Mutating a minibinder against a Chitinophagaceae HTH domain-containing protein

The target is an HTH domain-containing protein from Chitinophagaceae.

Target sequence: MTRESFSRIERIDRLIRIKGTGTASELAEKLGISRRSVYNLLNEMKEKGAPIKFDQFRGSYYYDEEGYFKVSFYFKRIENYENKKLINY

Starting binder sequence: EEEEEEEEEETEEDKEENKIIRYMINKLNEIEDILDKILAILVNLKAEKEQEVKEKGSKEAEEQVKILKEMISIVKQMLKILDKIIAILFNKLQ

Predicted structure:
């Protein structure tokens, strides 16, 4: 996940919570990205458990359950690869 | 026992169904990509003909602008329809 995707997901989350995304084409325009990128991001969020649905009457994506999507950036410390090889050896 | 088998079968069935739905969505996205390219071509052609109208006052170019506006409207409507179809498929993902 790129830094741009991280930022875009946060923007999408906010818009979904207020039911202000519009259609995928309208959301793409709001974000300044391609429609395909919007679908990829929505799909990625849904695969990570976000209960995203589209409301045909309101014309917007929304969360079917109360909640929020948060993308976290974390650091995992890994032992020196060379040291790991020696230990397993 | 049969309950555990049904749960596992339902999970695998859900994954297979999702795979088909995602394939359908991907194909519809490919169609949208093509329509986006067509739309860009039409918009550029319209801009060229609008400039011709400005420079020459050509009645033929004026008529061509009208036709191009109609074609652009149709392509935009097709994209709206595809957005709705994809949203329906997206709602079916489990």
């Amino acid at each position: 996940m790129t830094r741009e995707s991280f930022s875009r997901i946060e923007r999408i989350d906010r818009l979904i919570r207020i039911k202000g995304t519009g259609t995928a084409s309208e959301l793409a325009e709001k974000l300044g990205i391609s429609r395909r990128s919007v679908y990829n991001l929505l799909n990625e969020m849904k695969e990570k458990g976000a209960p995203i649905k589209f409301d045909q009457f309101r014309g917007s994506y929304y969360y079917d359950e109360e909640g929020y999507f948060k993308v976290s950036f974390y650091f995992k410390r890994i032992e020196n690869y060379e040291n790991k090889k020696l230990i397993n050896y | 026992e049969e309950e555990e088998e049904e749960e596992e079968e339902e999970t695998e069935e859900d994954k297979e169904e999702n795979k088909i739905i995602r394939y359908m969505i991907n194909k519809l996205n490919e169609i949208e990509d093509i329509l986006d390219k067509i739309l860009a071509i039409l918009v550029n052609l319209k801009a060229e003909k609008e400039q011709e109208v400005k420079e020459k006052g050509s009645k033929e170019a004026e008529e061509q602008v009208k036709i191009l506006k109609e074609m652009i409207s149709i392509v935009k409507q097709m994209l709206k329809i595809l957005d709705k179809i994809i949203a329906i498929l997206f709602n079916k993902l489990q």

All structures and binding effects here are computed rather than measured.

Problem. Binder D83, in helix 2, hydrogen-bonds to target S25 and Y39 and forms a salt bridge with R35. True or false: D83W is predicted to bind less well than the starting baseline.

Solution. True, far less well, with no reliable pose. Tryptophan is bulky and uncharged, so it probably cannot replace a small carboxylate among these polar partners.

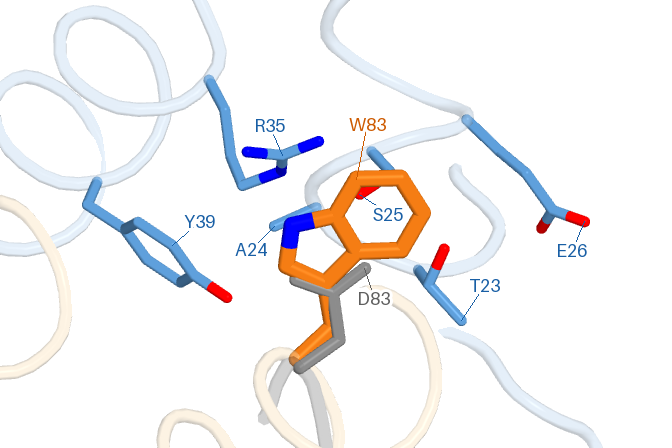
D83W overlaid on the baseline pose near target S25, R35 and Y39, with the old side chain gray, the new one orange and target residues blue. In every panel, a dashed line is a polar contact in that particular model; the discussion ignores those that don't recur across predictions.

Problem. Binder E32 rests against target R35, I86 against Y39, and F90 against L42, K46, I52 and Y61, while I88 grazes Q56. Is predicted complex formation favoured or disfavoured by E32K+I86L+I88W+F90Y?

Solution. Strongly disfavoured, and the binder's placement becomes uncertain. Lysine may repel R35, and tyrosine's hydroxyl may suit the largely nonpolar pocket poorly, but neither is tested alone.

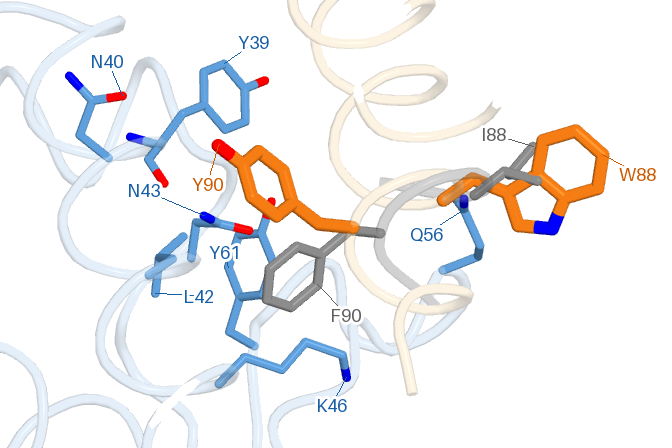
F90Y and I88W overlaid on the baseline pose near target L42, K46, Q56 and Y61.

Problem. Binder N91 lies against target K53 and F54, hydrogen-bonding to both, and K84 brushes Q56. E32 and F90 sit as before. Give a verdict on E32L+K84D+F90L+N91S: tighter, looser or the same predicted binding?

Solution. Much looser, without a dependable pose. Shrinking both F90 and N91 could loosen the end of helix 2, though the other mutations may contribute.

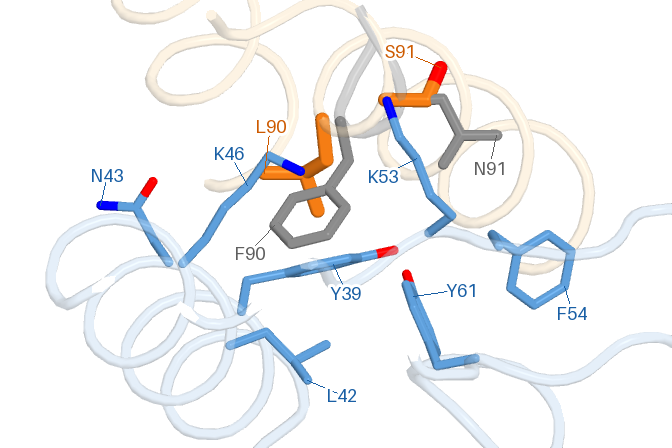
F90L and N91S overlaid on the baseline pose near target L42, K46, K53 and F54.

Problem. In binder helix 1, R22 bonds to target N43 and E47, N29 leans on Y39, and D33 pairs with R36. In helix 2, A87 meets F54. Label R22N+N29W+D33Q+A87L a gain, loss or neutral for predicted binding.

Solution. A large loss, leaving no trustworthy pose. Removing salt-bridging charges while adding bulk could explain it, but the effects cannot be separated.

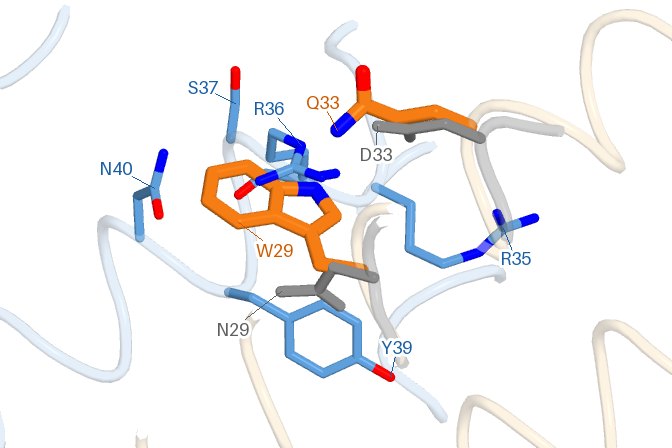
N29W and D33Q overlaid on the baseline pose near target R35, R36 and Y39.

Problem. Binder R22 reaches target N43 and E47, and N91 holds K53 and F54. State whether R22H+N91G is favourable or unfavourable for predicted binding.

Solution. Unfavourable. H22 only skims N43, and G91 keeps just the backbone hydrogen bond to K53. Elsewhere, the salt bridge to target R35 passes from D83 to E32, and F90 trades Y61 for N43. Either shortened side chain may be responsible.

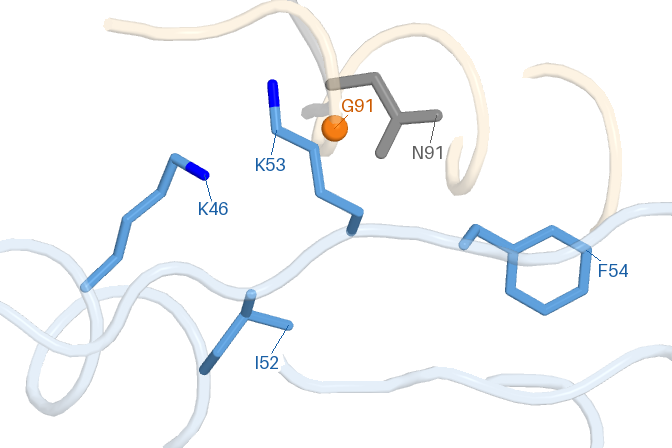
N91G near target K53 and F54.

Problem. Binder A87 sits against target F54. True or false: A87H is expected to bind less well than the baseline.

Solution. True. Histidine touches target T23 and F54 and hydrogen-bonds to Y61, yet the design fares worse. The added contacts may not repay the cost of fitting a polar ring into a space suited to a methyl group.

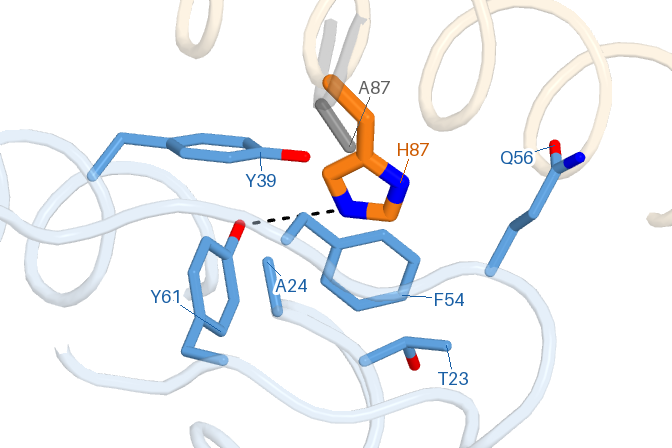
A87H near target T23, F54 and Y61.

Problem. Binder E32 contacts target R35, which L79 just reaches. A87 meets F54, and F90 fills the pocket by L42. Is predicted complex formation favoured or disfavoured by E32D+L79F+A87R+F90L?

Solution. Heavily disfavoured, with no credible pose. Arginine may crowd position 87, as histidine seemed to, but this trial cannot single it out.

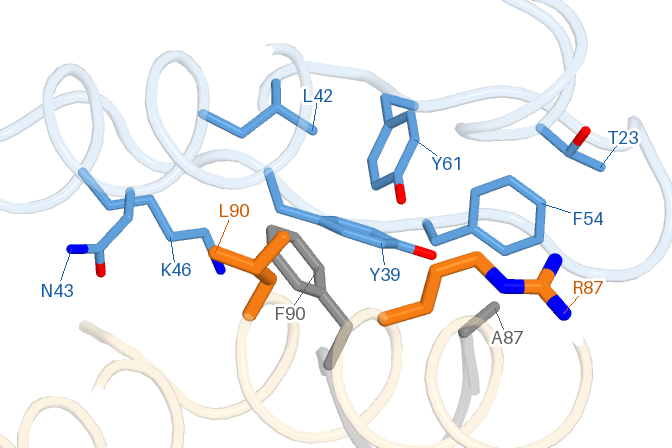
F90L and A87R near target L42, K46, F54 and Y61.

Problem. Binder F90 nestles among target L42, K46, I52 and Y61. Give a verdict on F90M: tighter, looser or the same predicted binding?

Solution. Looser, and the pose is uncertain. Methionine is also hydrophobic, so the pocket probably depends on phenylalanine's flat, rigid shape too.

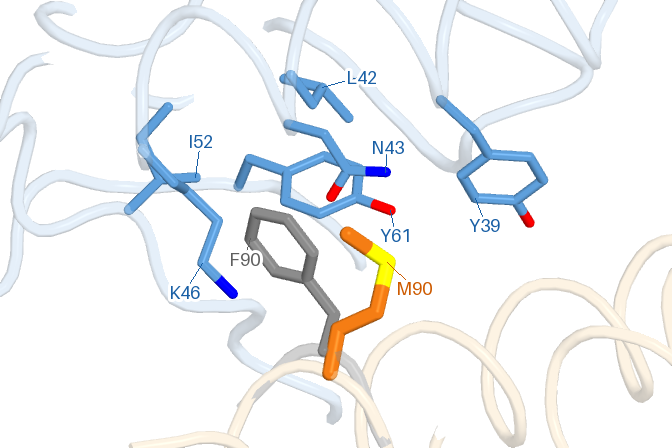
F90M near target L42, K46, I52 and Y61.

Problem. Binder I88 grazes target Q56, and F90 occupies that same pocket. Label I88K+F90Y a gain, loss or neutral for predicted binding.

Solution. A large loss, with no reliable pose. Both variants carrying F90Y fare badly, casting suspicion on the hydroxyl, but both also change I88.

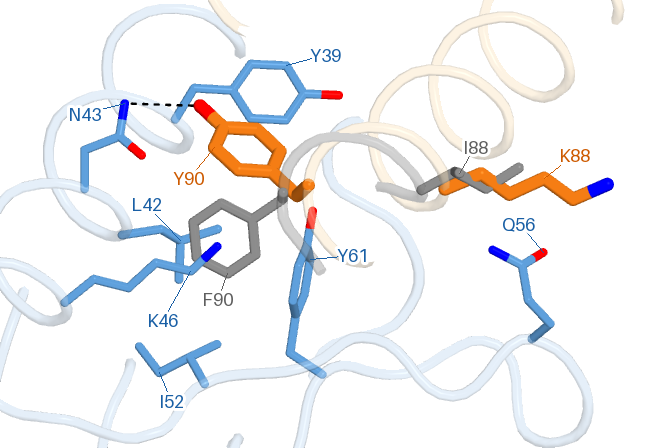
F90Y and I88K near target L42, K46, Q56 and Y61.

Problem. Binder E30, L79 and I88 lightly touch target R36, R35 and Q56, respectively, while D83 bonds to S25, R35 and Y39. State whether E30I+L79K+D83H+I88V is favourable or unfavourable for predicted binding.

Solution. Unfavourable, and the binder cannot be placed with confidence. Losing D83's carboxylate is a plausible cause, given D83W, though lysine near R35 could also hurt.

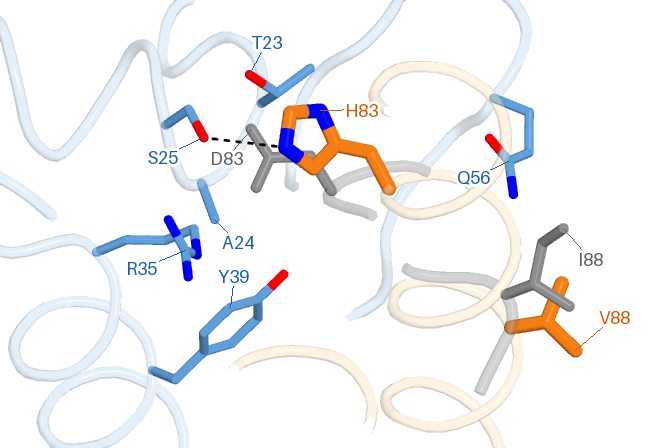
D83H and I88V near target S25, R35, Y39 and Q56.

Problem. Binder K84 makes only glancing contact with target Q56. True or false: K84I is predicted to bind less well than the baseline.

Solution. False; it is predicted to bind better and becomes the baseline. I84 merely brushes target T23. Binder N29 gains contact with R36 and E32 a salt bridge with R35, while R22 loses its hydrogen bond to N43. I84's own contacts explain little, so the benefit may be indirect.

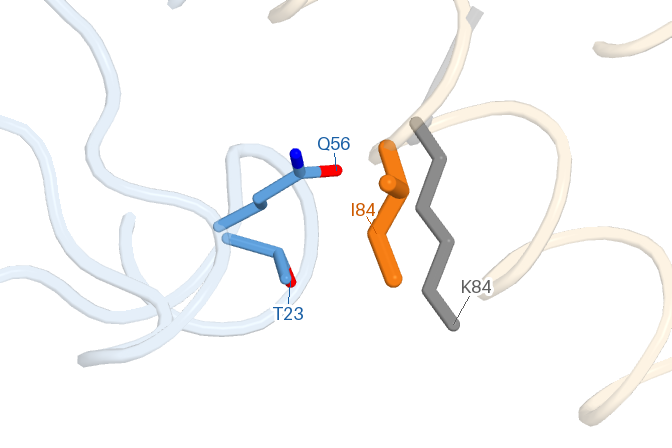
K84I near target T23 and Q56.

Problem. In this baseline, binder E4 and N26 have no lasting target contact. Is predicted complex formation favoured or disfavoured by E4H+N26E?

Solution. Favoured, and both mutations join the baseline. Binder E26 forms a salt bridge with target R36, R22 regains its bond to N43, and H4 makes no lasting contact. The charge pairing may help, but it is not isolated here.

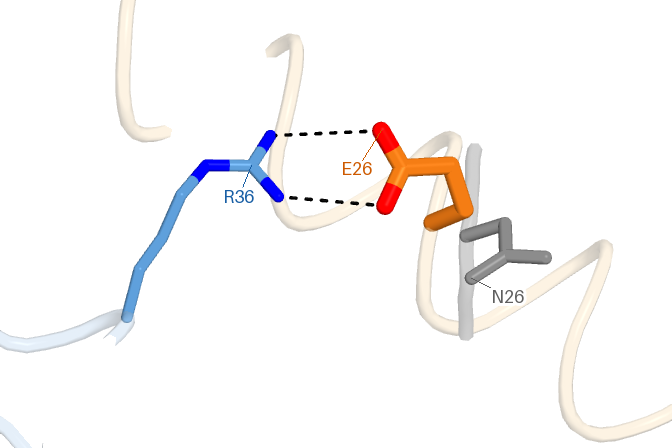
N26E near target R36.

Problem. Binder N29 lies against target R36 and Y39, and K80 just reaches the target's E26. Give a verdict on N29H+K80V: tighter, looser or the same predicted binding?

Solution. About the same, so the baseline stands. H29 keeps the same neighbours, and V80 has no persistent contact. Preserving the packing while giving up a marginal contact probably changes little.

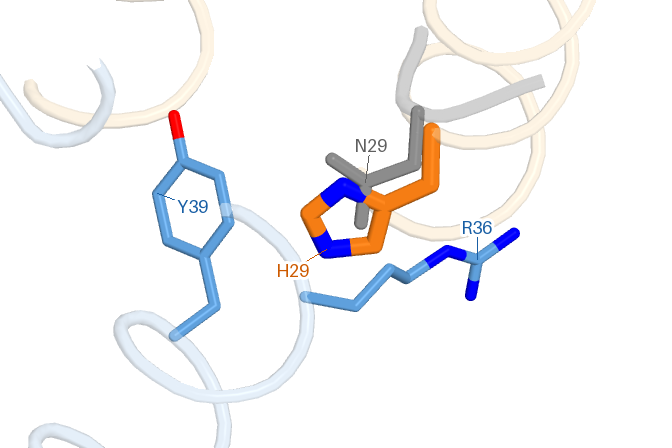
N29H near target R36 and Y39.

Problem. Binder E5 has no stable target contact, N29 rests on target R36 and Y39, E32 pairs with R35, and K80 grazes the target's E26. Label E5K+N29K+E32Q+K80R a gain, loss or neutral for predicted binding.

Solution. A gain, and all these mutations are carried forward. R80 forms a salt bridge with the target's E26, and Q32 hydrogen-bonds to R35. K29 retains its packing despite bringing a like charge near R36, K5 stays out of contact, and F90 leaves N43. The new salt bridge may outweigh the repulsion, but no mutation can take sole credit.

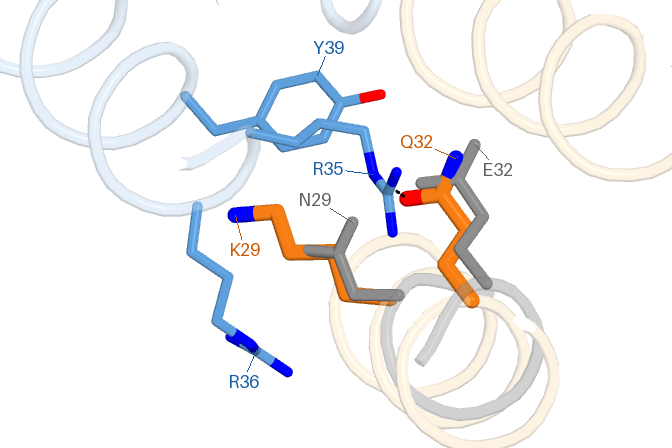
N29K and E32Q near target R35, R36 and Y39.

Problem. Binder K29 contacts target R36 and Y39, and D83 now bonds to T23, S25, R35 and Y39. A87 rests on F54 and Y61, and I88 on Q56. State whether K29L+D83N+A87L+I88L is favourable or unfavourable for predicted binding.

Solution. Very unfavourable, with no dependable pose. Asparagine lacks aspartate's charge and leucine may crowd position 87. Both readings fit earlier trials, though neither is isolated.

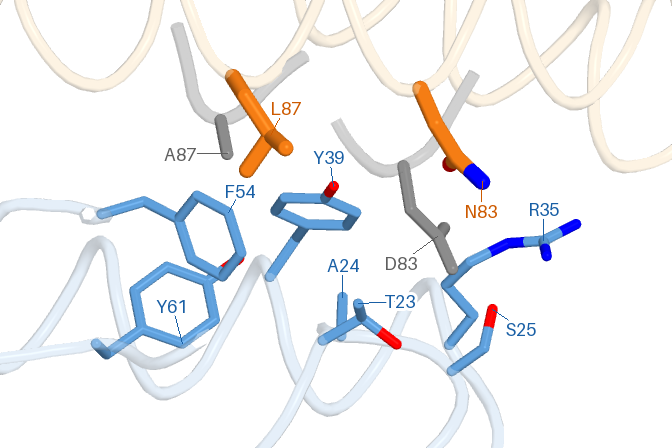
D83N and A87L near target S25, R35, Y39 and F54.

Problem. Binder Q32 hydrogen-bonds to target R35, and N91 to K53 and F54. True or false: Q32Y+N91W is expected to bind less well than the baseline.

Solution. True, far less well, and its pose is uncertain. Either ring could disturb a polar contact, and tryptophan cannot reproduce asparagine's compact hydrogen bonding against the target's strand.

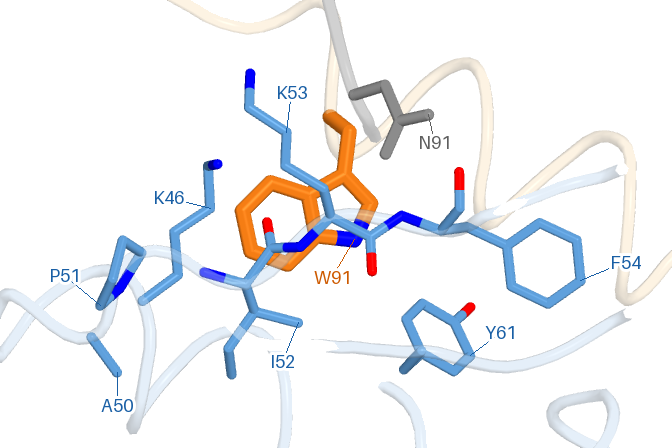
N91W overlaid on the baseline pose near target I52, K53 and F54.

Problem. Binder E26 forms a salt bridge with target R36. Is predicted complex formation favoured or disfavoured by E26N?

Solution. Neither; it is about unchanged, and the baseline keeps E26. N26 makes no lasting contact, so the bridge seems dispensable in this background. That cautions against crediting it with the earlier gain from E4H+N26E.

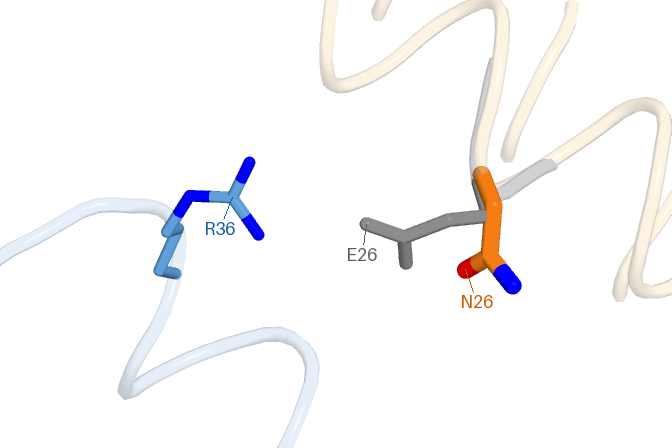
E26N near target R36.

The best design carries E4H+E5K+N26E+N29K+E32Q+K80R+K84I and is predicted to bind far better than the start, with a confidently modelled interface.

Final binder sequence: EEEHKEEEEETEEDKEENKIIRYMIEKLKEIQDILDKILAILVNLKAEKEQEVKEKGSKEAEEQVKILKEMISIVKQMLRILDIIIAILFNKLQ

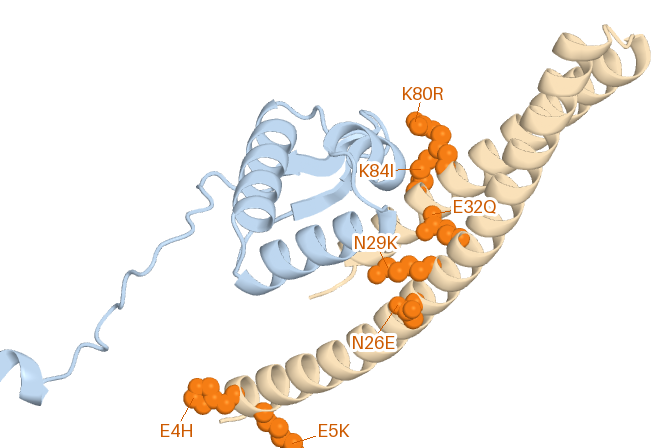
The final complex, with the target pale blue, the binder pale orange and side chains that differ from the start as orange spheres.

For this target, the predictions favour preserving the core of binder helix 2. Position 83 suits a small acid among target T23, S25, R35 and Y39. Position 87 suits alanine against F54 and Y61, and position 90 phenylalanine against L42, K46 and I52. Single mutations support each of these choices. Isoleucine at 86 against Y39 and asparagine at 91 along K53 and F54 also look worth keeping, though they were changed only in combinations.

Around that core, the predictions favour isoleucine over lysine at binder position 84. The best design also offers arginine at 80 to the target's E26, arginine at 22 to N43, glutamine at 32 to R35, and aspartates at 33 and 36 to R36 and R35, respectively, though their individual worth is untested. Positions 26 and 29 appear more tolerant. The predictions argue against losing the small acid at 83, enlarging 87 or replacing the ring at 90, and against assuming that an added contact means tighter binding.